User: The target is an archaeal carboxymuconolactone decarboxylase family protein: MGELYDKEYKEGTKKFLDETKEAAEAYKQYQKALSDTSPFDKKTNELIMVAVSAALQCDYCIETHSKRAKLAGATDKEIAFAVHLAASVKHGATVSYGVKAL
The starting nanobody is: QVQLVESGGGLVQAGDSLRLACAASGITSILRYMGWFRQAPGKEREYIARIDILDDETYYADSVKGRYTISRDNAKNTAYLQMNSLKPEDTANYYCAAQFDYGGGDKEEDFDYWGQGTQVTVSS

Predicted starting complex, target first:
């Protein structure tokens, strides 16, 4: 199975948010604002989120945003390309830092 | 903005089946769950069911388990409530509701968007 959305995860997330209601509500309003004012169509928005998720190596994020990208009509080619763009940025960051070893 | 519009309500006889639909519009990627509540005359709003729109996992109140089925059609941004073996006690106004990505739950305060409701009346 290996699903990141299993029952334990969902219940734990609820408990976490209940313990921090004020912060959780503020973040919910931030998400609403992003959604209401985004200049990108749904597919483009989710492909950007896939690239960020890959660069951060966030398991939850990449599962969520890849599913939403596909629901918005993204192809496997488009998703793979978004990941390659993230990899390009990470390559640059690694090389730029790596020159310090010389 | 998210708008939820219910349809499929009406007058039916005991033992009949009925399928309610909830069409969502204006949705962005922030929604996670769609669900149903009902309110019988003189009673508080009662949770029925919800479905996770990313993995299709379903959750039911004990009072309706086995008789009601929640499902969705991704292409239409629509959730459905199939109600079987209807009883006069199922007479209520049925509301569609939706939750944001954070958290899950089965209480009124856990749902962020609400439809206007559709009436279901079951005669004996």
């Amino acid at each position: 199975m290996g699903e990141l959305y299993d029952k334990e995860y969902k219940e734990g997330t609820k408990k976490f948010l209940d313990e921090t209601k004020e912060a959780a509500e503020a973040y919910k309003q931030y998400q609403k604002a992003l959604s209401d004012t985004s200049p990108f169509d749904k597919k483009t928005n989710e492909l950007i989120m896939v690239a960020v998720s890959a660069a951060l190596q966030c398991d939850y994020c990449i599962e969520t945003h890849s599913k939403r990208a596909k629901l918005a009509g993204a192809t496997d080619k488009e998703i793979a390309f978004a990941v390659h763009l993230a990899a390009s940025v990470k390559h640059g960051a690694t090389v730029s830092y790596g020159v310090k070893a010389l | 903005q998210v708008q939820l519009v219910e349809s499929g309500g009406g007058l039916v006889q005991a033992g009949d089946s009925l399928r309610l639909a909830c069409a969502a519009s204006g949705i962005t990627s922030i929604l996670r769950y769609m669900g149903w509540f009902r309110q019988a005359p003189g009673k508080e709003r009662e949770y029925i069911a919800r479905i996770d729109i990313l993995d299709d996992e379903t959750y039911y109140a004990d009072s309706v388990k086995g008789r009601y089925t929640i499902s969705r059609d991704n292409a239409k941004n629509t959730a459905y409530l199939q109600m079987n073996s209807l009883k006069p006690e199922d007479t209520a106004n049925y509301y569609c509701a939706a939750q944001f990505d954070y958290g899950g739950g089965d209480k009124e305060e856990d749902f962020d968007y609400w439809g206007q409701g559709t009436q279901v009346t079951v005669s004996s």
Where do they meet?

Reply: On a mostly helical, lysine-rich surface. Numbering each chain sequentially, the nanobody's CDR1 lies by target S35, E46 and R68, CDR2 by K10 and T64, and CDR3 by K14, L17, Y27 and K28. All structures and outcomes here are computed predictions, not measurements.

User: What happens with R32K, Y33R, F100I and Y102K?

Reply: A large predicted loss, with no reliable pose. In the parent, the best design so far, F100 rests against target K28 and K32, and Y102 against L17 and Y27. Removing both rings while adding positive charge near a basic surface may be responsible.

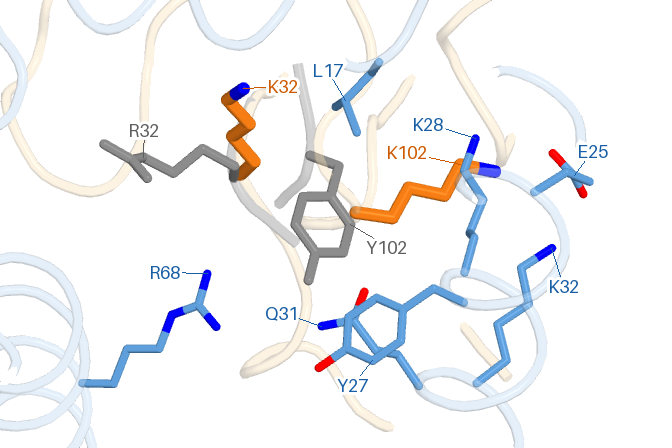
Y102K and R32K overlaid on the parent's pose near target L17, Y27 and R68, with old side chains gray, new ones orange and target residues blue. In every panel, a dashed line is a polar contact in that particular model; some don't hold up in repeat predictions, and the text doesn't count them.

User: And I30L, Y33L, L54I and Y102F?

Reply: Predicted binding is sharply reduced, and the placement becomes uncertain. The parent's I30 touches target S35, and its L54 lies against T64, K67 and R68. Even changes in branching might spoil such fits, though no single substitution can be blamed.

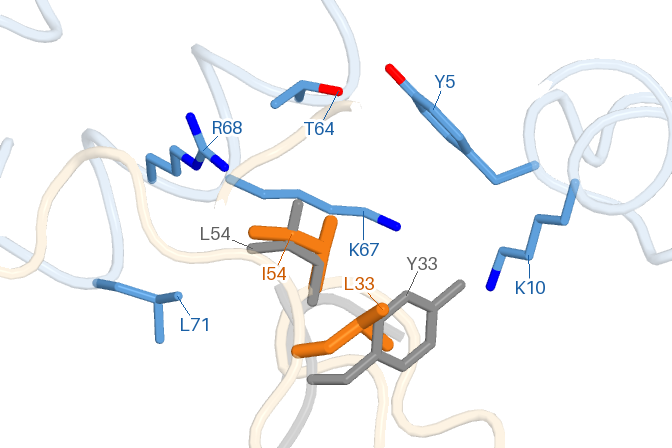
L54I and Y33L with target K10, T64, K67 and R68.

User: How about S29Y, D55T, D110T and Y113W?

Reply: This variant comes out far behind in the prediction, without a dependable pose. It removes the serine that hydrogen-bonds to target E46 and the aspartates that pair with target K10 and K14. Neutral threonine cannot replace those salt bridges, which plausibly contributes.

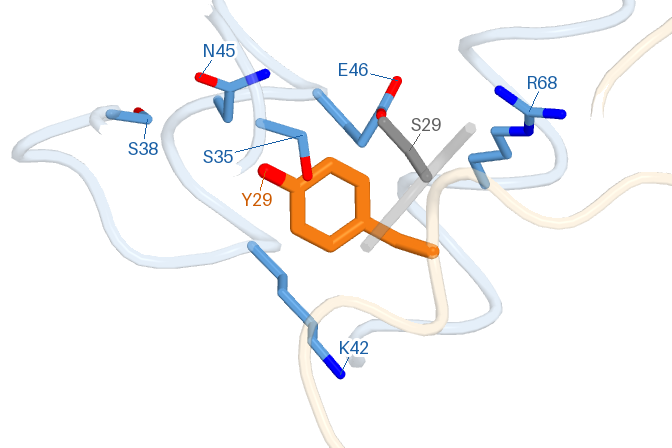
S29Y overlaid on the parent's pose near target S35, E46 and R68.

User: What about I27V, Y33E and D112G?

Reply: The predicted effect is negative, and the pose is again unresolved. Binder I27 and Y33 only graze the target, whereas D112 lies against target K28 and forms a salt bridge with it. Losing that side chain is one possible cause.

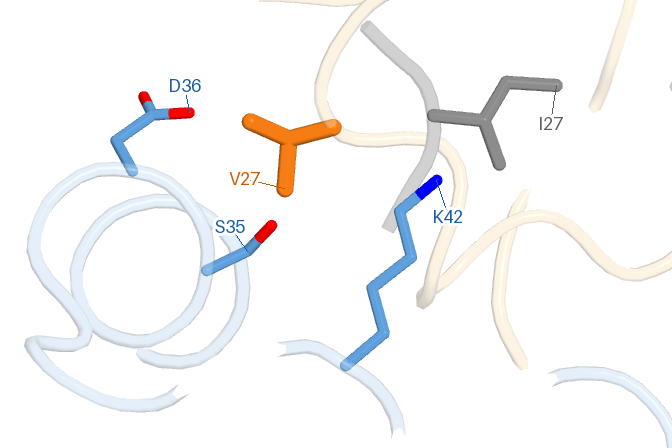
I27V overlaid on the parent's pose near target S35, D36 and K42.

User: What does R32D do alone?

Reply: It gives a predicted gain and becomes the parent. This CDR1 arginine sits near the like charge of target K10, while the aspartate forms a salt bridge with target R68, so repulsion appears to give way to attraction. Binder D52 also gains a hydrogen bond to target Y5, although two CDR1 backbone bonds to R68 disappear.

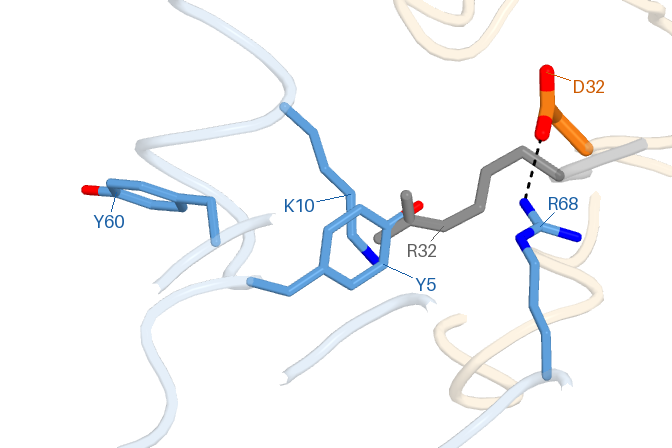
R32D with target Y5, K10 and R68.

User: And I27F, S29R and G104P?

Reply: Predicted binding is improved, and all three carry forward. Binder residue 29 goes from touching target K42 to hydrogen-bonding with Q31 and lying against S35, despite the nearby positive R68. In CDR3, proline contacts target K10 and K14, where glycine hardly reaches. Binder residue 27 loses its contacts with target S35 and D36, but I30 gains L71 and A72. The credit cannot be divided.

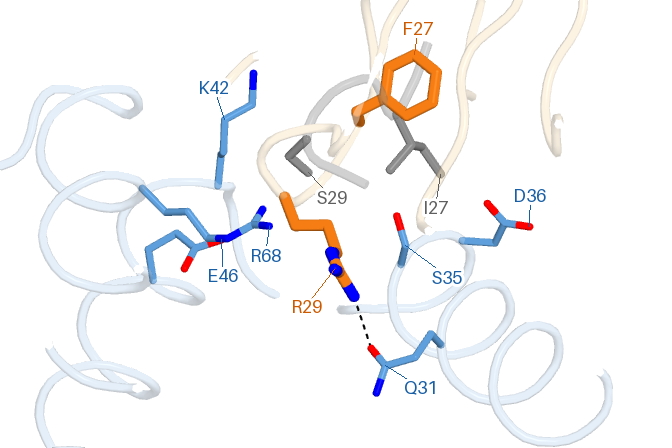
S29R and I27F with target Q31, S35, D36 and K42.

User: How do D32S, Y59F, F111H and D112L fare?

Reply: Predicted binding is essentially unchanged, so the parent stays. Binder S32 keeps a hydrogen bond to target R68 in place of the salt bridge. L112 trades its predecessor's charge pair for packing along target K28, Q29 and K32, while binder D110 takes over pairing with K28. The other two positions have little contact to lose.

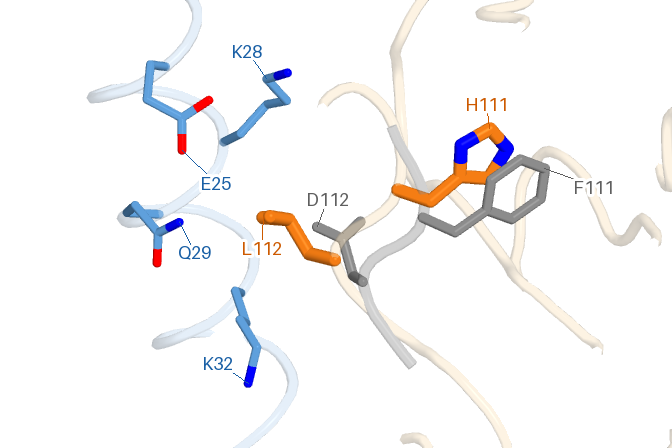
D112L and F111H with target K28, Q29 and K32.

User: What about R29N, P104Y and Y113D?

Reply: The predicted effect is strongly negative, and the pose shifts. The shorter asparagine loses the bond to target Q31, and binder T28 lets go of S38 and N45. Binder Y104 adds contact with target E11, and D113 swaps a hydrogen bond to D36 for a salt bridge with K32, but these apparently fail to compensate.

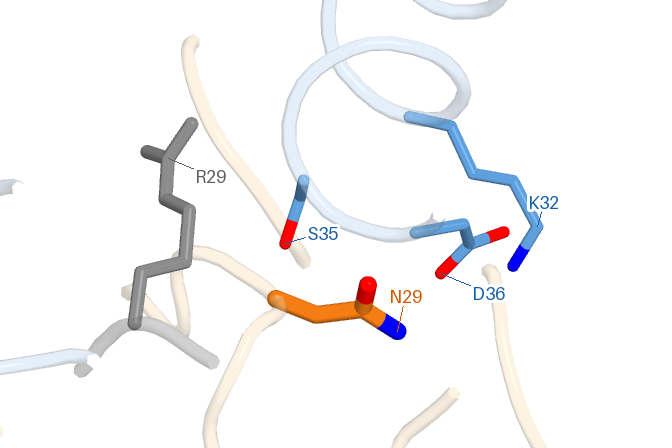
R29N with target K32, S35 and D36, the old binder overlaid on the new pose.

User: And R29S, D55E, P104F and D112E?

Reply: A large predicted loss, with no trustworthy pose. The arginine that reaches target Q31 is gone. Both glutamates preserve charge, but their extra length could disturb the pairings with target K10 and K28.

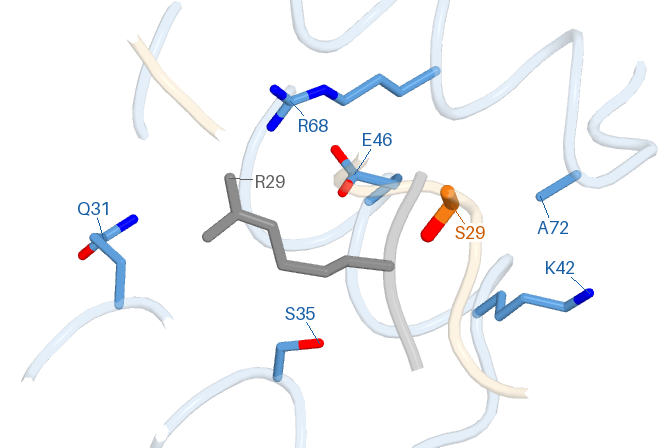
R29S with target Q31, S35 and R68.

User: What does R29P do by itself?

Reply: It is expected to be a weaker binder. Proline cannot donate the hydrogen bond to target Q31 and only brushes K42. Neighbouring binder T28 also loses its hold on target S35, S38 and N45, suggesting that the rigid ring disturbs this stretch of CDR1.

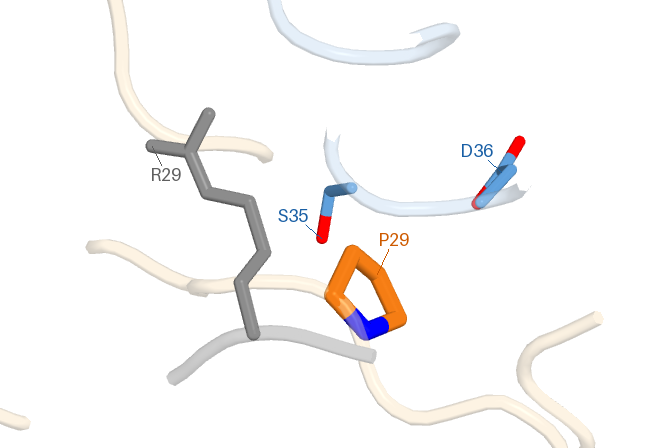
R29P with target S35 and D36, the old binder overlaid on the new pose.

User: And P104F by itself?

Reply: The predicted effect is neutral, so proline stays. Phenylalanine keeps contact with target K10 and exchanges K14 for T13. The position seems to accept a larger ring, so this substitution alone is unlikely to explain the earlier loss that includes it.

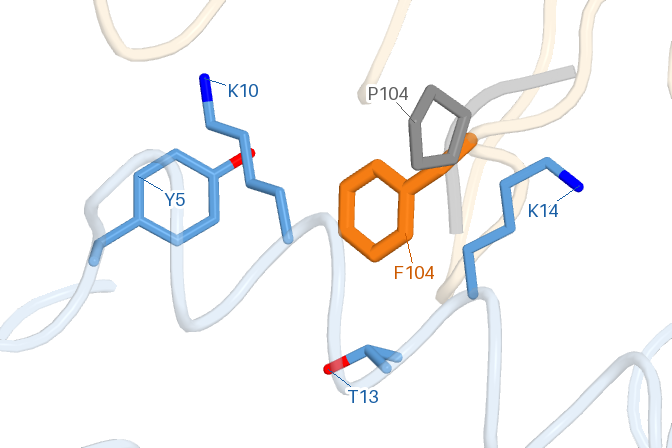
P104F with target K10, T13 and K14.

User: What about R29W, D52Y, E109W and D112Q?

Reply: They come out behind in the prediction. Binder W29 lies against target L34 and N45, W109 covers a stretch from L17 to K28, and Q112 bonds to the K28 backbone. However, residue 29 loses its bond to target Q31, and residue 52 its bonds to Y5 and K10. The added packing may not repay those polar losses.

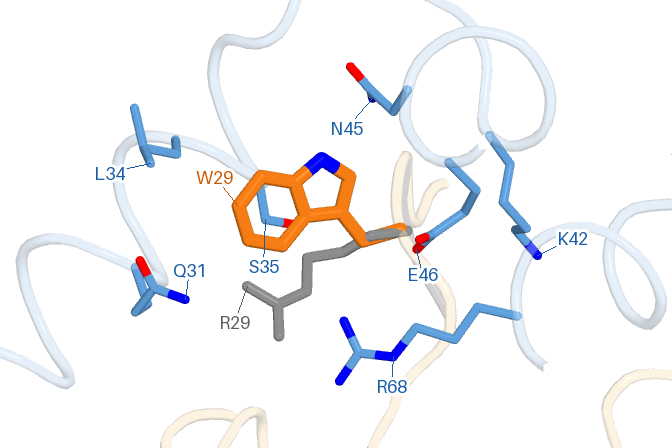
R29W with target Q31, L34 and N45.

User: How about T28N, I30Y and Y33F?

Reply: Predicted binding is reduced. Binder T28 holds target S35, S38 and N45, whereas asparagine makes just a backbone bond to K42. Tyrosine at binder position 30 loses target A72 and the backbone bond to R68, while residue 33 remains peripheral. A poorer CDR1 fit is a reasonable inference.

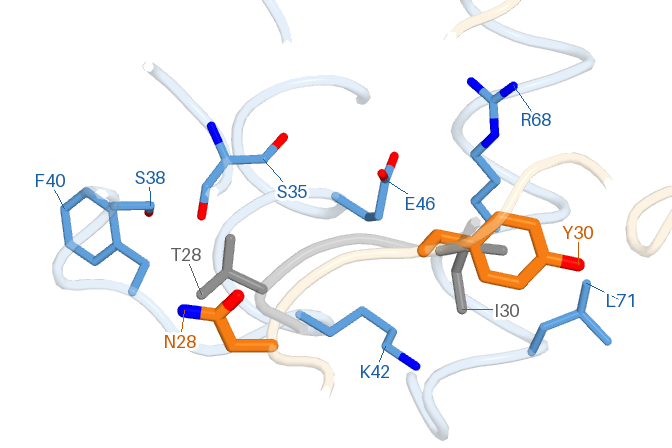
T28N and I30Y with target S35, S38, K42, R68 and L71.

User: And I30T, D110T and Y113P?

Reply: This is expected to be a much weaker binder, and its pose is uncertain. Threonine offers less nonpolar surface than isoleucine to target L71 and A72, and proline cannot replace tyrosine's hydrogen bond to target D36. Binder D110 bonds to target K28 through its backbone here, so its part is less clear.

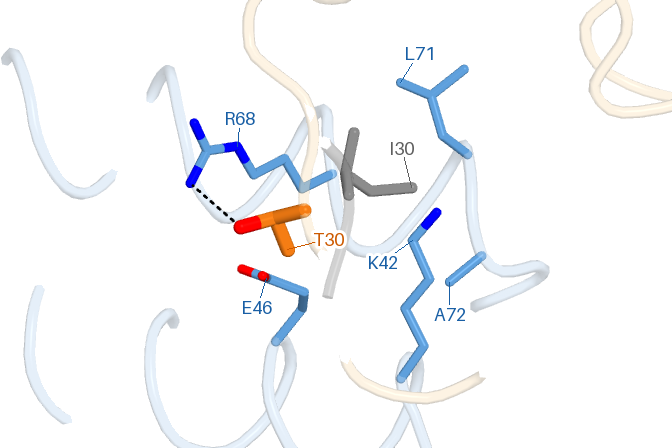
I30T with target R68, L71 and A72.

User: What happens with D55E, Y102Q and G103L?

Reply: The predicted effect is heavily negative, with no settled pose. Binder D55 fits against target Y5 and K10, Y102 against Y27, and G103 lies close to K10, T13 and L17. Lengthening the acid, removing the ring or crowding the glycine's space could each hurt.

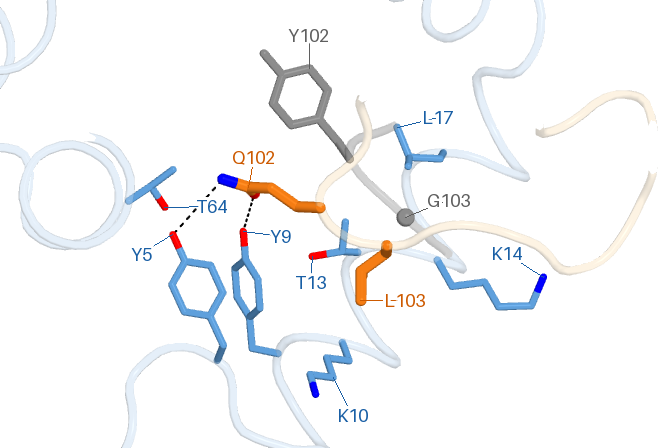
Y102Q and G103L with target K10, T13 and L17.

User: And F27I, R29S, D55E and D112E?

Reply: They fall far behind in the prediction, with no reliable placement. Binder F27 scarcely touches the target, so suspicion falls on the other three, which alter contacts with target Q31, K10 and K28. That trio also appears in an earlier large loss, but its members are never tested singly.

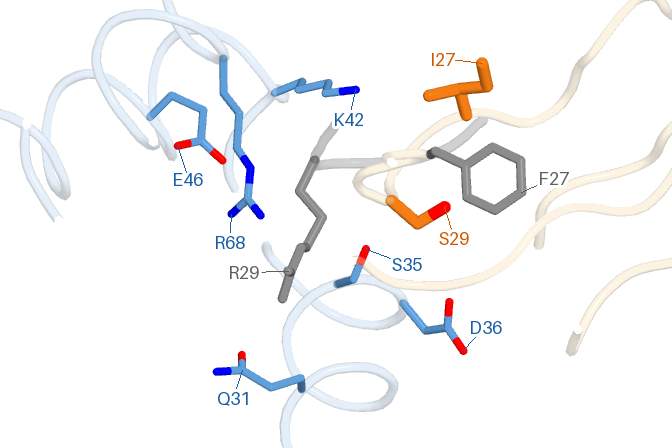
R29S and F27I with target Q31, S35 and K42.

User: What does Y102R do alone?

Reply: Predicted binding is about the same, and tyrosine stays. Arginine gives up target Y27 but lies along K28 and hydrogen-bonds to the A24 backbone. An aromatic ring therefore seems dispensable in this parent, which cautions against blaming position 102 for earlier losses.

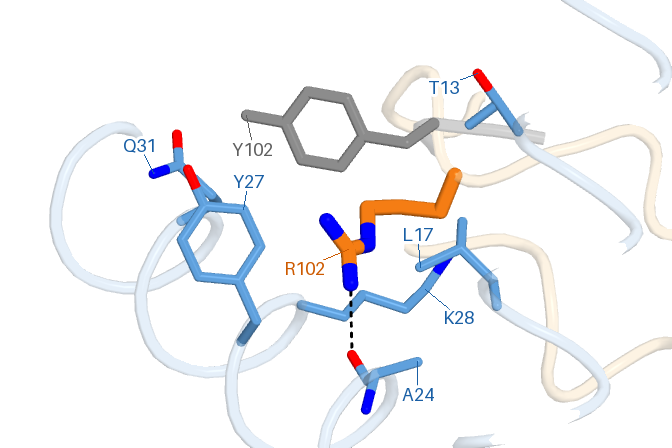
Y102R with target A24, Y27 and K28.

User: What about F27I, Y33N, D101S and D112W?

Reply: The predicted effect is positive, and this becomes the parent. Tryptophan gives up the salt bridge to target K28 but spreads across K28, Q31 and K32, with a backbone bond to K32. Its broad ring probably suits the nonpolar stems of those side chains. The other three positions make little or no contact before or after. Binder R29 also gains bonds to target Q31 and S35, while E57 loses its salt bridges. Tryptophan's own share is not isolated.

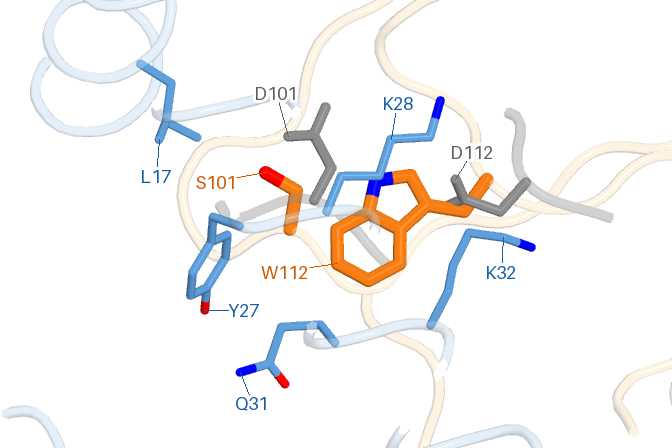
D112W and D101S with target L17, K28, Q31 and K32.

User: Which design is best overall?

Reply: That one, with a large predicted gain over the start, though its interface is modelled with only moderate confidence. It carries S29R, R32D, Y33N, D101S, G104P and D112W, with I27 restored.

Its sequence is: QVQLVESGGGLVQAGDSLRLACAASGITRILDNMGWFRQAPGKEREYIARIDILDDETYYADSVKGRYTISRDNAKNTAYLQMNSLKPEDTANYYCAAQFSYGPGDKEEDFWYWGQGTQVTVSS

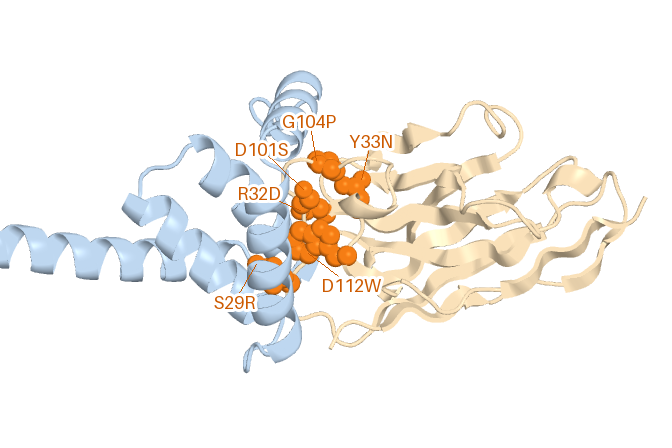
The final complex, with the target pale blue, the binder pale orange and side chains that differ from the start as orange spheres.

User: What does this target want from a binder?

Reply: The predictions favor short acids facing its basic residues: binder D32 at target R68, D52 and D55 at K10, and D110 at K14. The evidence is cleanest at position 32, where aspartate beats arginine, although serine is tolerated in one combination.

In CDR1, they favor T28 against target S35, S38 and N45, a long hydrogen-bond donor at 29 reaching Q31, and branched, nonpolar I30 against L71 and A72. Elsewhere, the best design places L54 against target Y5, T64 and R68, a broad ring at 112 across K28, Q31 and K32, and Y113 within bonding reach of D36. Binder positions 102 and 104 allow some variety.

The predictions argue against arginine at 32 and proline at 29. Replacing I30, D55 or Y113 also looks risky, even with similar side chains, though that evidence comes only from combined substitutions.